The surface of the target covered by this nanobody is built mostly from helices and mixes greasy and charged patches. L106, L109, I156 and the ring of Y163 offer hydrophobic contact, while E102 and E166 carry negative charge, with Q160 and S110 adding polar character nearby. The target is the type I-E CRISPR-associated protein Cse2/CasB from Sphingomonas, a subunit of an RNA-guided complex that recognizes foreign DNA; the sequence used may be one domain of it. Every structure and every verdict below was computed, and nothing was measured in a laboratory.

Target sequence: MVEISKQFGSRDRDLRGAPPTMSSGDRAALRRMDLKREHVVDVAVIKLLTEVKIPRHVQMLDWQRWRMIAHIAAILSGTGKLTAHAPFRRFGAVLNEAGYSENRLLRLLSTHGDALYDQVYRATRIIAQKGKQPVDLWTMYHLLDPDQKQAERARIRIAQDYYTAEVADKGDVE

Starting nanobody, the first reference: QVQLVESGGGLVQAEGSLRLSCLVSGDISNAVFVGWYRQAPGKQREFVARIIMERVIQYADSVRGRFTISKDNSKKTLYLQMGSLQPEDTAVYYCRLGGRDSYWGQGTQVTVSS

Predicted starting complex, target first:
Amino acid sequence: MVEISKQFGSRDRDLRGAPPTMSSGDRAALRRMDLKREHVVDVAVIKLLTEVKIPRHVQMLDWQRWRMIAHIAAILSGTGKLTAHAPFRRFGAVLNEAGYSENRLLRLLSTHGDALYDQVYRATRIIAQKGKQPVDLWTMYHLLDPDQKQAERARIRIAQDYYTAEVADKGDVE
Amino acid sequence: QVQLVESGGGLVQAEGSLRLSCLVSGDISNAVFVGWYRQAPGKQREFVARIIMERVIQYADSVRGRFTISKDNSKKTLYLQMGSLQPEDTAVYYCRLGGRDSYWGQGTQVTVSS
């Protein structure tokens, strides 16, 4: 996830002269992709996953999850001036910081299958609009796991972190 | 559709004990948590205790160590064992199921006399 997040770095921020690894056109394509078009070749996704050295057979096993992660990272990175991923920024806590309502949380945690992708997209948009990135992308990857045991563990973690932040005192960090 | 029916409320002296019950009926397959909330007169409804995803138990700081939440899945019943009761515990106690839809019971009155 750190390597994926780095692919969205701003050209204006690389004072060492190193070129960006993805074009602005590729980043825009990732922000605008339609995940419901499953039969379309997502060239920008393939470029991203190959650049971070994810083996092709792994890409194929988890193709829809990787498409979603690439899309999330692009949304959270904006025009490349924002960092999408940090492992210490727990998804449930970031949702609470962003003002993600309890009703929305309960809907997210009770949603399964393909409809879950829509809920994760909506959660991502709220985080981006409130400027609460970075966030742990691994939690969202595990939440989308077709293995129900892995997805359940992610749901439990998200709930714990959200409700722990709910009972925290008035000194919340923005 | 889910229905929640509380019972076990009443009048008790300070330092006393009560056990509240909540009978849960209907389809709970999408439940995220079950729990207890309370509302004192003129105050907002507040969290007391909940069981998240059948595994994680949380208590409000004001009741930690005095109250115990539990459930019996065979009886479809959620319990709140309340010990060391104080006058400030006086409230209407509500059972809640949170999930895709949120459900509340009708409430049961608990009154703690000094």

Both chains are numbered sequentially from their first residue, not by an antibody scheme. In the starting model, the binder's first loop, CDR1, placed V32 against L106 and L109 of the target, and F33 against L106 and Y163. In CDR2, R50 lay on Y163 and formed a salt bridge with E166, I52 also met Y163, M53 touched R155 and I156, R55 covered I156, and V56 met Q160. In CDR3, R96 formed a salt bridge with E102, and the backbone of R100 hydrogen-bonded to S110.

The first variant changed R to W at position 55, in CDR2, where the arginine lay against the target's I156. It was predicted to bind far worse than the reference, which therefore stayed in place. The model gave no trustworthy placement for the variant, so no contacts of W55 can be read. A likely reason is that a bulky, mostly hydrophobic ring system was a poor substitute for a long, charged chain.

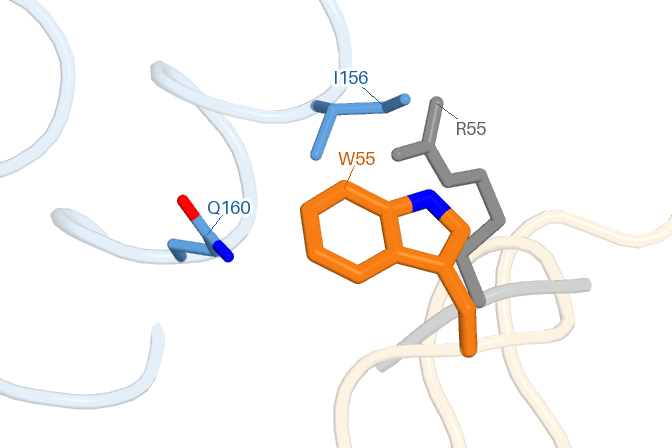
Close-up of R55W, with the old side chain in gray, the new one in orange, and target residues I156 and Q160 in blue. These views use one predicted model apiece and draw its polar contacts as dashes; some don't hold up in repeat predictions, and the text doesn't count them.

The next variant combined N to Y at position 30, R to S at position 50 and R to L at position 55. N30, in CDR1, made only a glancing contact with S110; R50 paired with E166 and lay on Y163; R55 covered I156. The trio scored below the reference and was not kept. Its position on the target was too uncertain to show new contacts. Serine is short and uncharged, so losing the partner of E166 probably contributed, though the three effects cannot be separated.

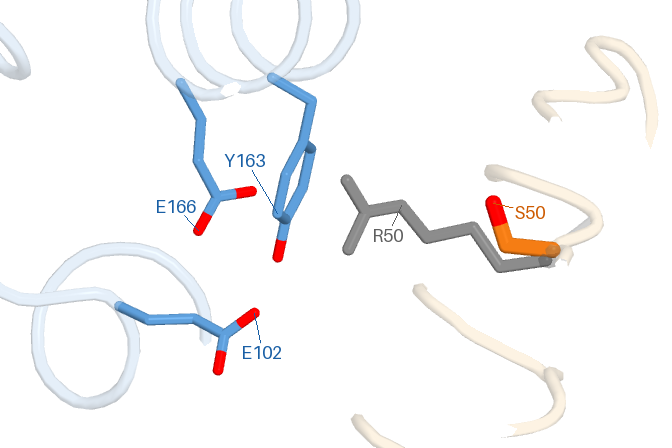
Close-up of R50S laid onto the earlier design's pose, with target residues E102, Y163 and E166.

Position 55 was then changed alone, from R to I, again removing the arginine that met I156. The replacement was predicted to be strongly deleterious, and the reference was unchanged. No reliable pose came with it. Isoleucine might seem a natural match for I156, but it is shorter than arginine and has no polar end, which may be what this position missed.

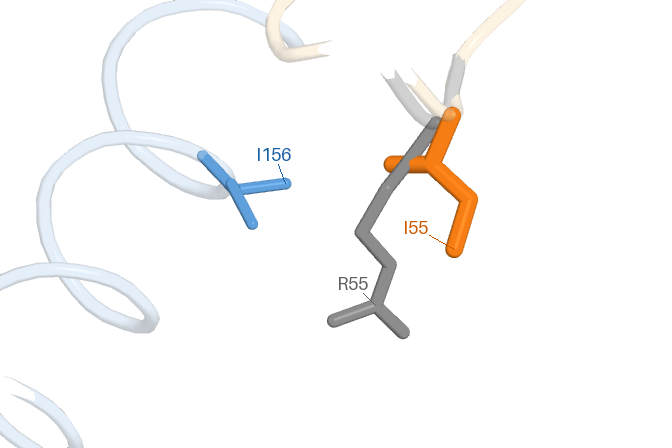
Close-up of R55I laid onto the earlier design's pose, with target residue I156.

Another variant carried N to S at position 30, R to S at position 55 and R to V at position 96. The first two residues touched S110 lightly and I156 more firmly; R96, in CDR3, held the salt bridge to E102. This was a much poorer predicted binder, and the reference stood. The model did not settle on a binding position. Valine cannot pair with the negative charge of E102, a plausible part of the loss, but the edits were not tested apart.

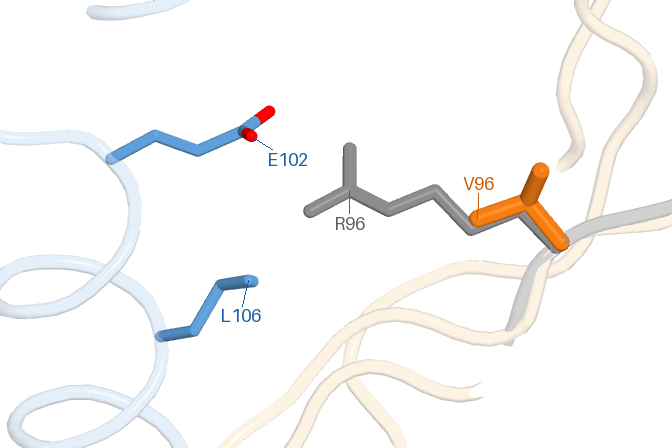
Close-up of R96V laid onto the earlier design's pose, with target residues E102 and L106.

At position 58, in CDR2, Q was replaced by Y. The glutamine sat at the edge of Q160, Y163 and T164, with only light contact. The single change ranked far below the reference and was dropped. With the variant's placement unresolved, the contacts cannot explain the result; the larger aromatic side chain may simply have fitted poorly.

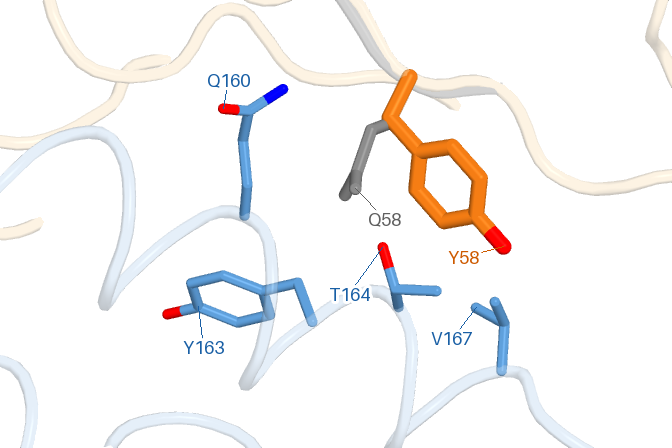
Close-up of Q58Y laid onto the earlier design's pose, with target residues Q160, Y163, T164 and V167.

Three replacements came next: N to L at position 30, I to M at position 52 and R to Y at position 96. In the reference, N30 grazed S110, I52 lay on Y163, and R96 was bridged to E102. The variant was inferior by a wide margin, leaving the reference as it was, and its pose could not be trusted. Tyrosine is polar at its tip but lacks arginine's positive charge, so the unpaired E102 is a reasonable suspect, not a proven one.

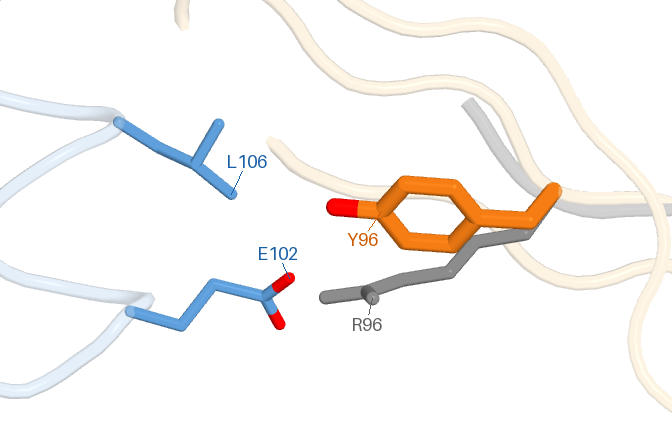
Close-up of R96Y laid onto the earlier design's pose, with target residues E102 and L106.

The following variant joined F to T at position 33, R to Y at position 50 and G to A at position 99. F33 had packed against L106 and Y163, R50 had served E166 and Y163, and G99, in CDR3, had skimmed L106, R107 and S110. The combination was predicted to bind far worse and was set aside, with no dependable interface to inspect. It removed both a large hydrophobic ring and a positive charge, either of which could have mattered.

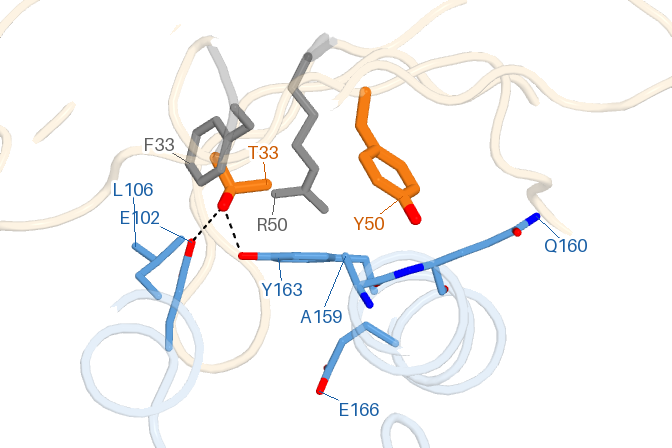
Close-up of R50Y and F33T, with target residues E102, L106, A159, Q160, Y163 and E166.

Position 33 was next changed by itself, from F to H, at the point where the phenylalanine met L106 and Y163. The outcome was again strongly unfavorable, and the reference did not change. The histidine variant had no confidently modelled position. Histidine keeps an aromatic ring but is much more polar, which probably suits a neighbor like L106 poorly.

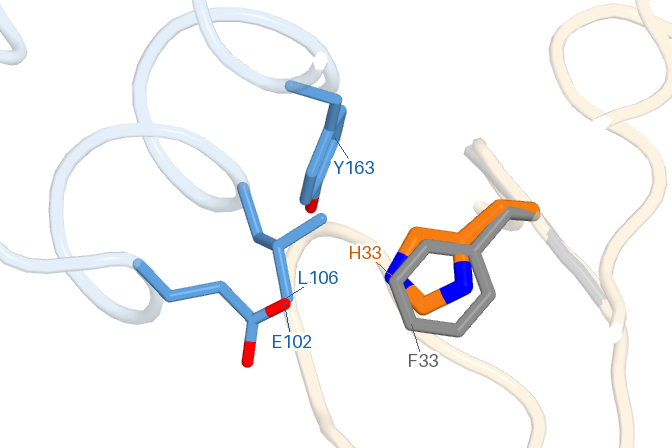
Close-up of F33H laid onto the earlier design's pose, with target residues E102, L106 and Y163.

A further variant made N to I at position 30, G to P at position 98 and R to K at position 100. N30 had brushed S110, G98 had brushed L106, and the backbone of R100 had hydrogen-bonded to S110. The prediction was essentially neutral, so the reference was retained. This time the binder was placed, in a shifted pose. I30 had no lasting contact, P98 lay on E102 and L106, and the backbone of K100 bonded to N103 instead. I52 gained A159 and Q160, and M53 gained A159, while V32 lost L109, F33 lost L106 and R55 lost I156. These gains and losses may roughly have cancelled.

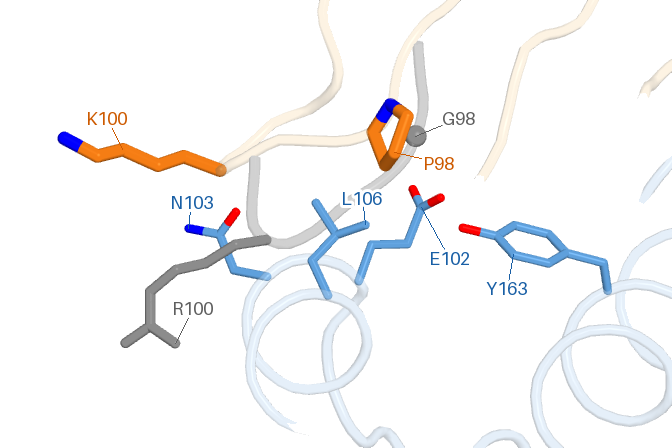
Close-up of R100K and G98P, with the old binder laid onto the new pose and target residues E102, N103, L106 and Y163.

R96, the partner of E102, was then replaced alone, by N. The variant scored far below the reference and was not carried forward. No convincing pose was found. Asparagine is polar but neutral and shorter, so the result suggests that polarity alone does not replace arginine's charge and reach beside E102.

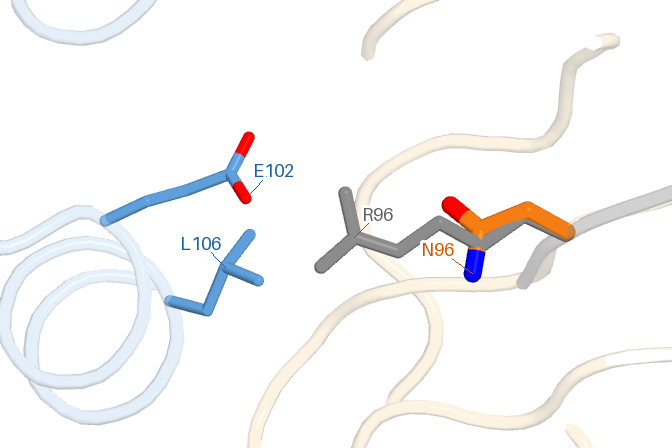
Close-up of R96N laid onto the earlier design's pose, with target residues E102 and L106.

Position 33 was revisited with a single change from F to V, again in place of the ring that touched L106 and Y163. The variant was predicted to be about equal to the reference, which was kept. V33 still packed on L106 but no longer on Y163. Its hydrophobic character probably preserved the more important part of the contact despite its smaller size.

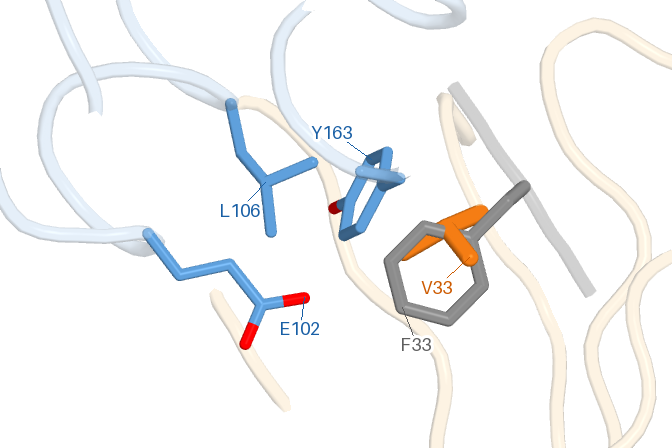
Close-up of F33V, with target residues E102, L106 and Y163.

The next trio was E to D at position 54, R to Q at position 55 and G to V at position 99. E54 had no steady contact with the target, R55 lay on I156, and G99 skimmed L106, R107 and S110. This variant was predicted to bind better, and all three replacements passed into a new reference. D54 remained free of steady contact, Q55 still covered I156, and V99 touched only L106, lightly. I52 now reached A159. These small differences do not clearly explain the gain, nor show which edit produced it.

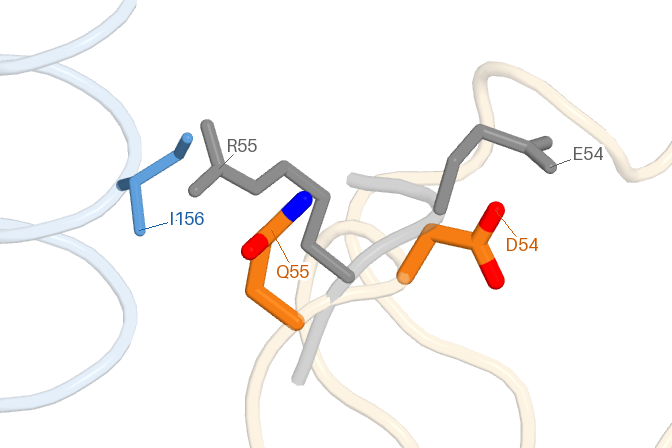
Close-up of R55Q and E54D, with target residue I156.

On this new reference, V became T at position 32, D became N at position 101 and S became G at position 102. V32 packed on L106 and L109; D101, in CDR3, made a salt bridge with R107; S102 lightly touched E102, N103 and L106. The variant was a far poorer predicted binder, and the reference held. Its interface was not resolved. Asparagine cannot supply the negative charge that D101 offered R107, one possible cause among three linked changes.

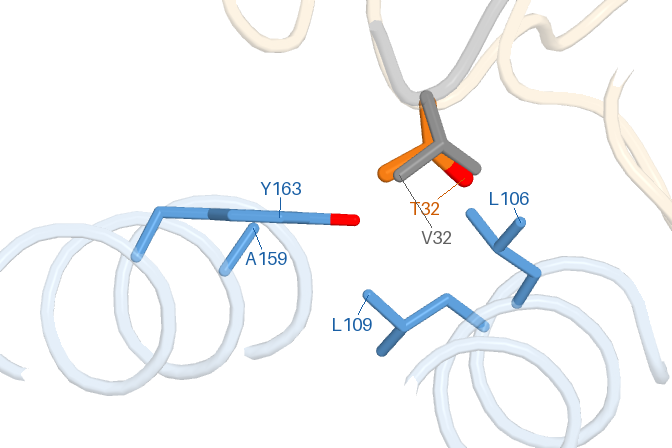
Close-up of V32T, with target residues L106, L109, A159 and Y163.

Another CDR3 set followed: R to M at position 96, R to G at position 100 and D to R at position 101. R96 was paired with E102, and D101 with R107, while R100 packed on R107 despite their matching positive charges. The result was predicted to be much worse, and none of the edits was kept. The pose was not credible enough to read. Removing one charge pair and reversing the binder's side of another offers a likely explanation for the set as a whole.

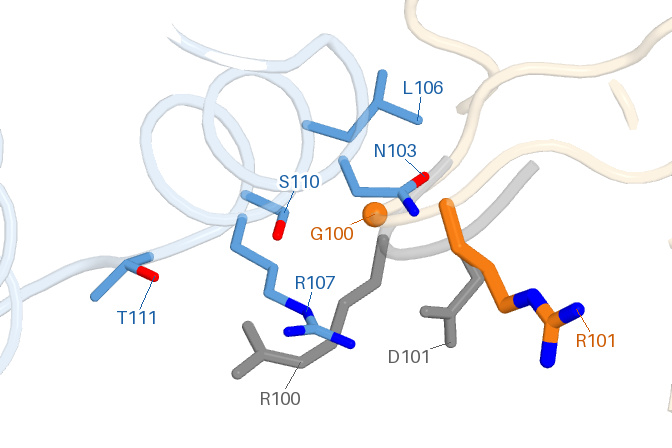
Close-up of R100G and D101R laid onto the earlier design's pose, with target residues N103, L106, R107, S110 and T111.

At position 53, in CDR2, M was replaced by F. The methionine packed on R155, I156 and A159. The variant was superior by the score, and F53 entered the reference. It held all three of those contacts and added L109. Because nothing else changed, the improvement belongs to this replacement; the larger aromatic side chain probably covered more of the hydrophobic surface.

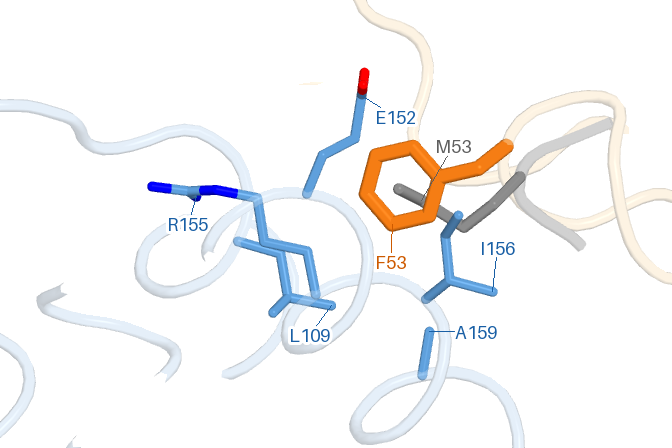
Close-up of M53F, with target residues L109, E152, R155, I156 and A159.

The following variant combined I to T at position 28, Y to L at position 59 and R to P at position 100. Neither I28 nor Y59 had steady contact with the target, while R100 packed against the like-charged R107. Together they were predicted to be beneficial, and all three were carried forward. T28 stayed clear of the target and L59 lightly touched V167. P100 packed on L106 and R107, and D101 hydrogen-bonded to N103 through both its backbone and its side chain; F53 lost A159. Relief of the charge clash at R107 may have helped, but the edits were not separated.

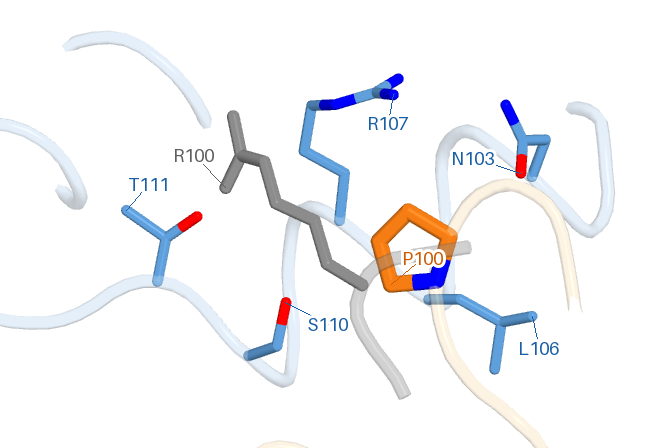
Close-up of R100P, with target residues N103, L106, R107, S110 and T111.

The last variant placed L for Q at position 55, Y for P at position 100 and W for S at position 102. Q55 covered I156, P100 lay on L106 and R107, and S102 just met L106. The trio was predicted to bind worse, so the reference survived. In a shifted pose, L55 only grazed I156 and Y100 moved to S110. W102 packed on E102, N103 and L106, and its side chain hydrogen-bonded to the backbone of E102. F33 gained L105, L109 and A159. Yet R50 lost its salt bridge to E166, and D101 lost its bonds to N103. Those polar losses may have outweighed the added aromatic contact.

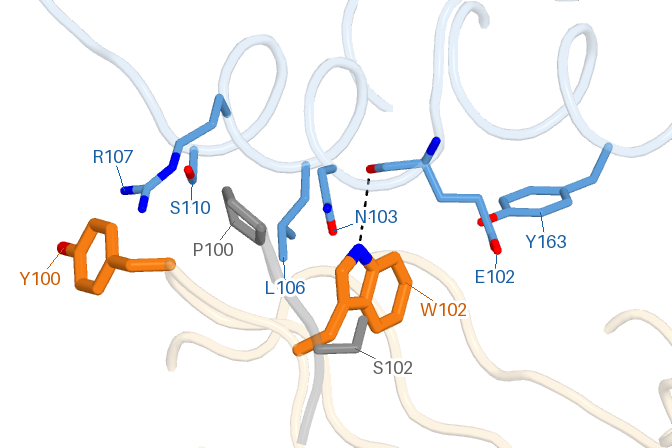
Close-up of P100Y and S102W, with the old binder laid onto the new pose and target residues E102, N103, L106, R107, S110 and Y163.

The best design overall was therefore the reference carrying I28T, M53F, E54D, R55Q, Y59L, G99V and R100P. It was predicted to be far better than the starting nanobody, with a confidently modelled interface.

Final nanobody: QVQLVESGGGLVQAEGSLRLSCLVSGDTSNAVFVGWYRQAPGKQREFVARIIFDQVIQLADSVRGRFTISKDNSKKTLYLQMGSLQPEDTAVYYCRLGVPDSYWGQGTQVTVSS

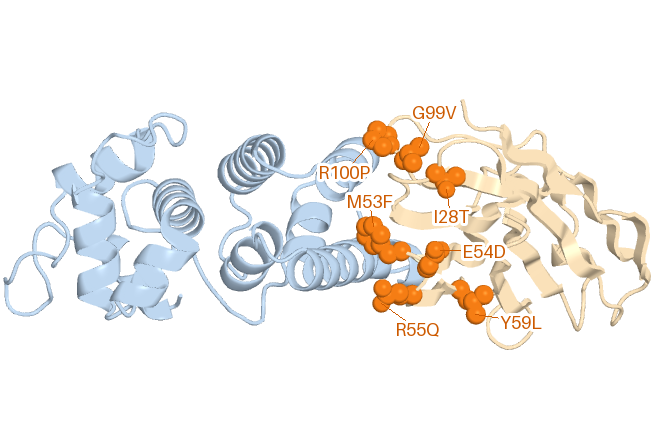
The whole final complex, with the target in pale blue, the binder in pale orange, and the side chains that differ from the start shown as orange spheres.

For this target, the predictions favor a binder that matches charge at the edges and fills the greasy surface between. Position 96 calls for arginine opposite E102: asparagine alone was strongly unfavorable, and valine, tyrosine and methionine failed in combinations. Arginine at position 50 appears to play a similar role for E166, though it was replaced only alongside other residues. An acid at position 101 seems useful near R107 and N103, with the same caution.

Position 33 wants a hydrophobic side chain against L106. Phenylalanine and valine scored alike, whereas histidine did badly. Position 53 favors phenylalanine, the clearest single gain, and V32 is a sensible residue to keep beside L106 and L109, although threonine was tried there only in company.

At position 55, the predictions favor a long polar side chain over I156. Glutamine arrived in a successful set, while tryptophan and isoleucine each failed alone. Glutamine is also worth keeping at position 58, where the final model shows its side chain bonded to the backbone of Q160 and packed on V167, and where tyrosine was poorly tolerated. Proline at position 100 looks promising beside L106 and R107, but its own share of the benefit is unknown. What to avoid, on this evidence, is giving up the charge partners of E102 and E166, putting a polar residue at position 33, or trading polar contacts for sheer aromatic bulk.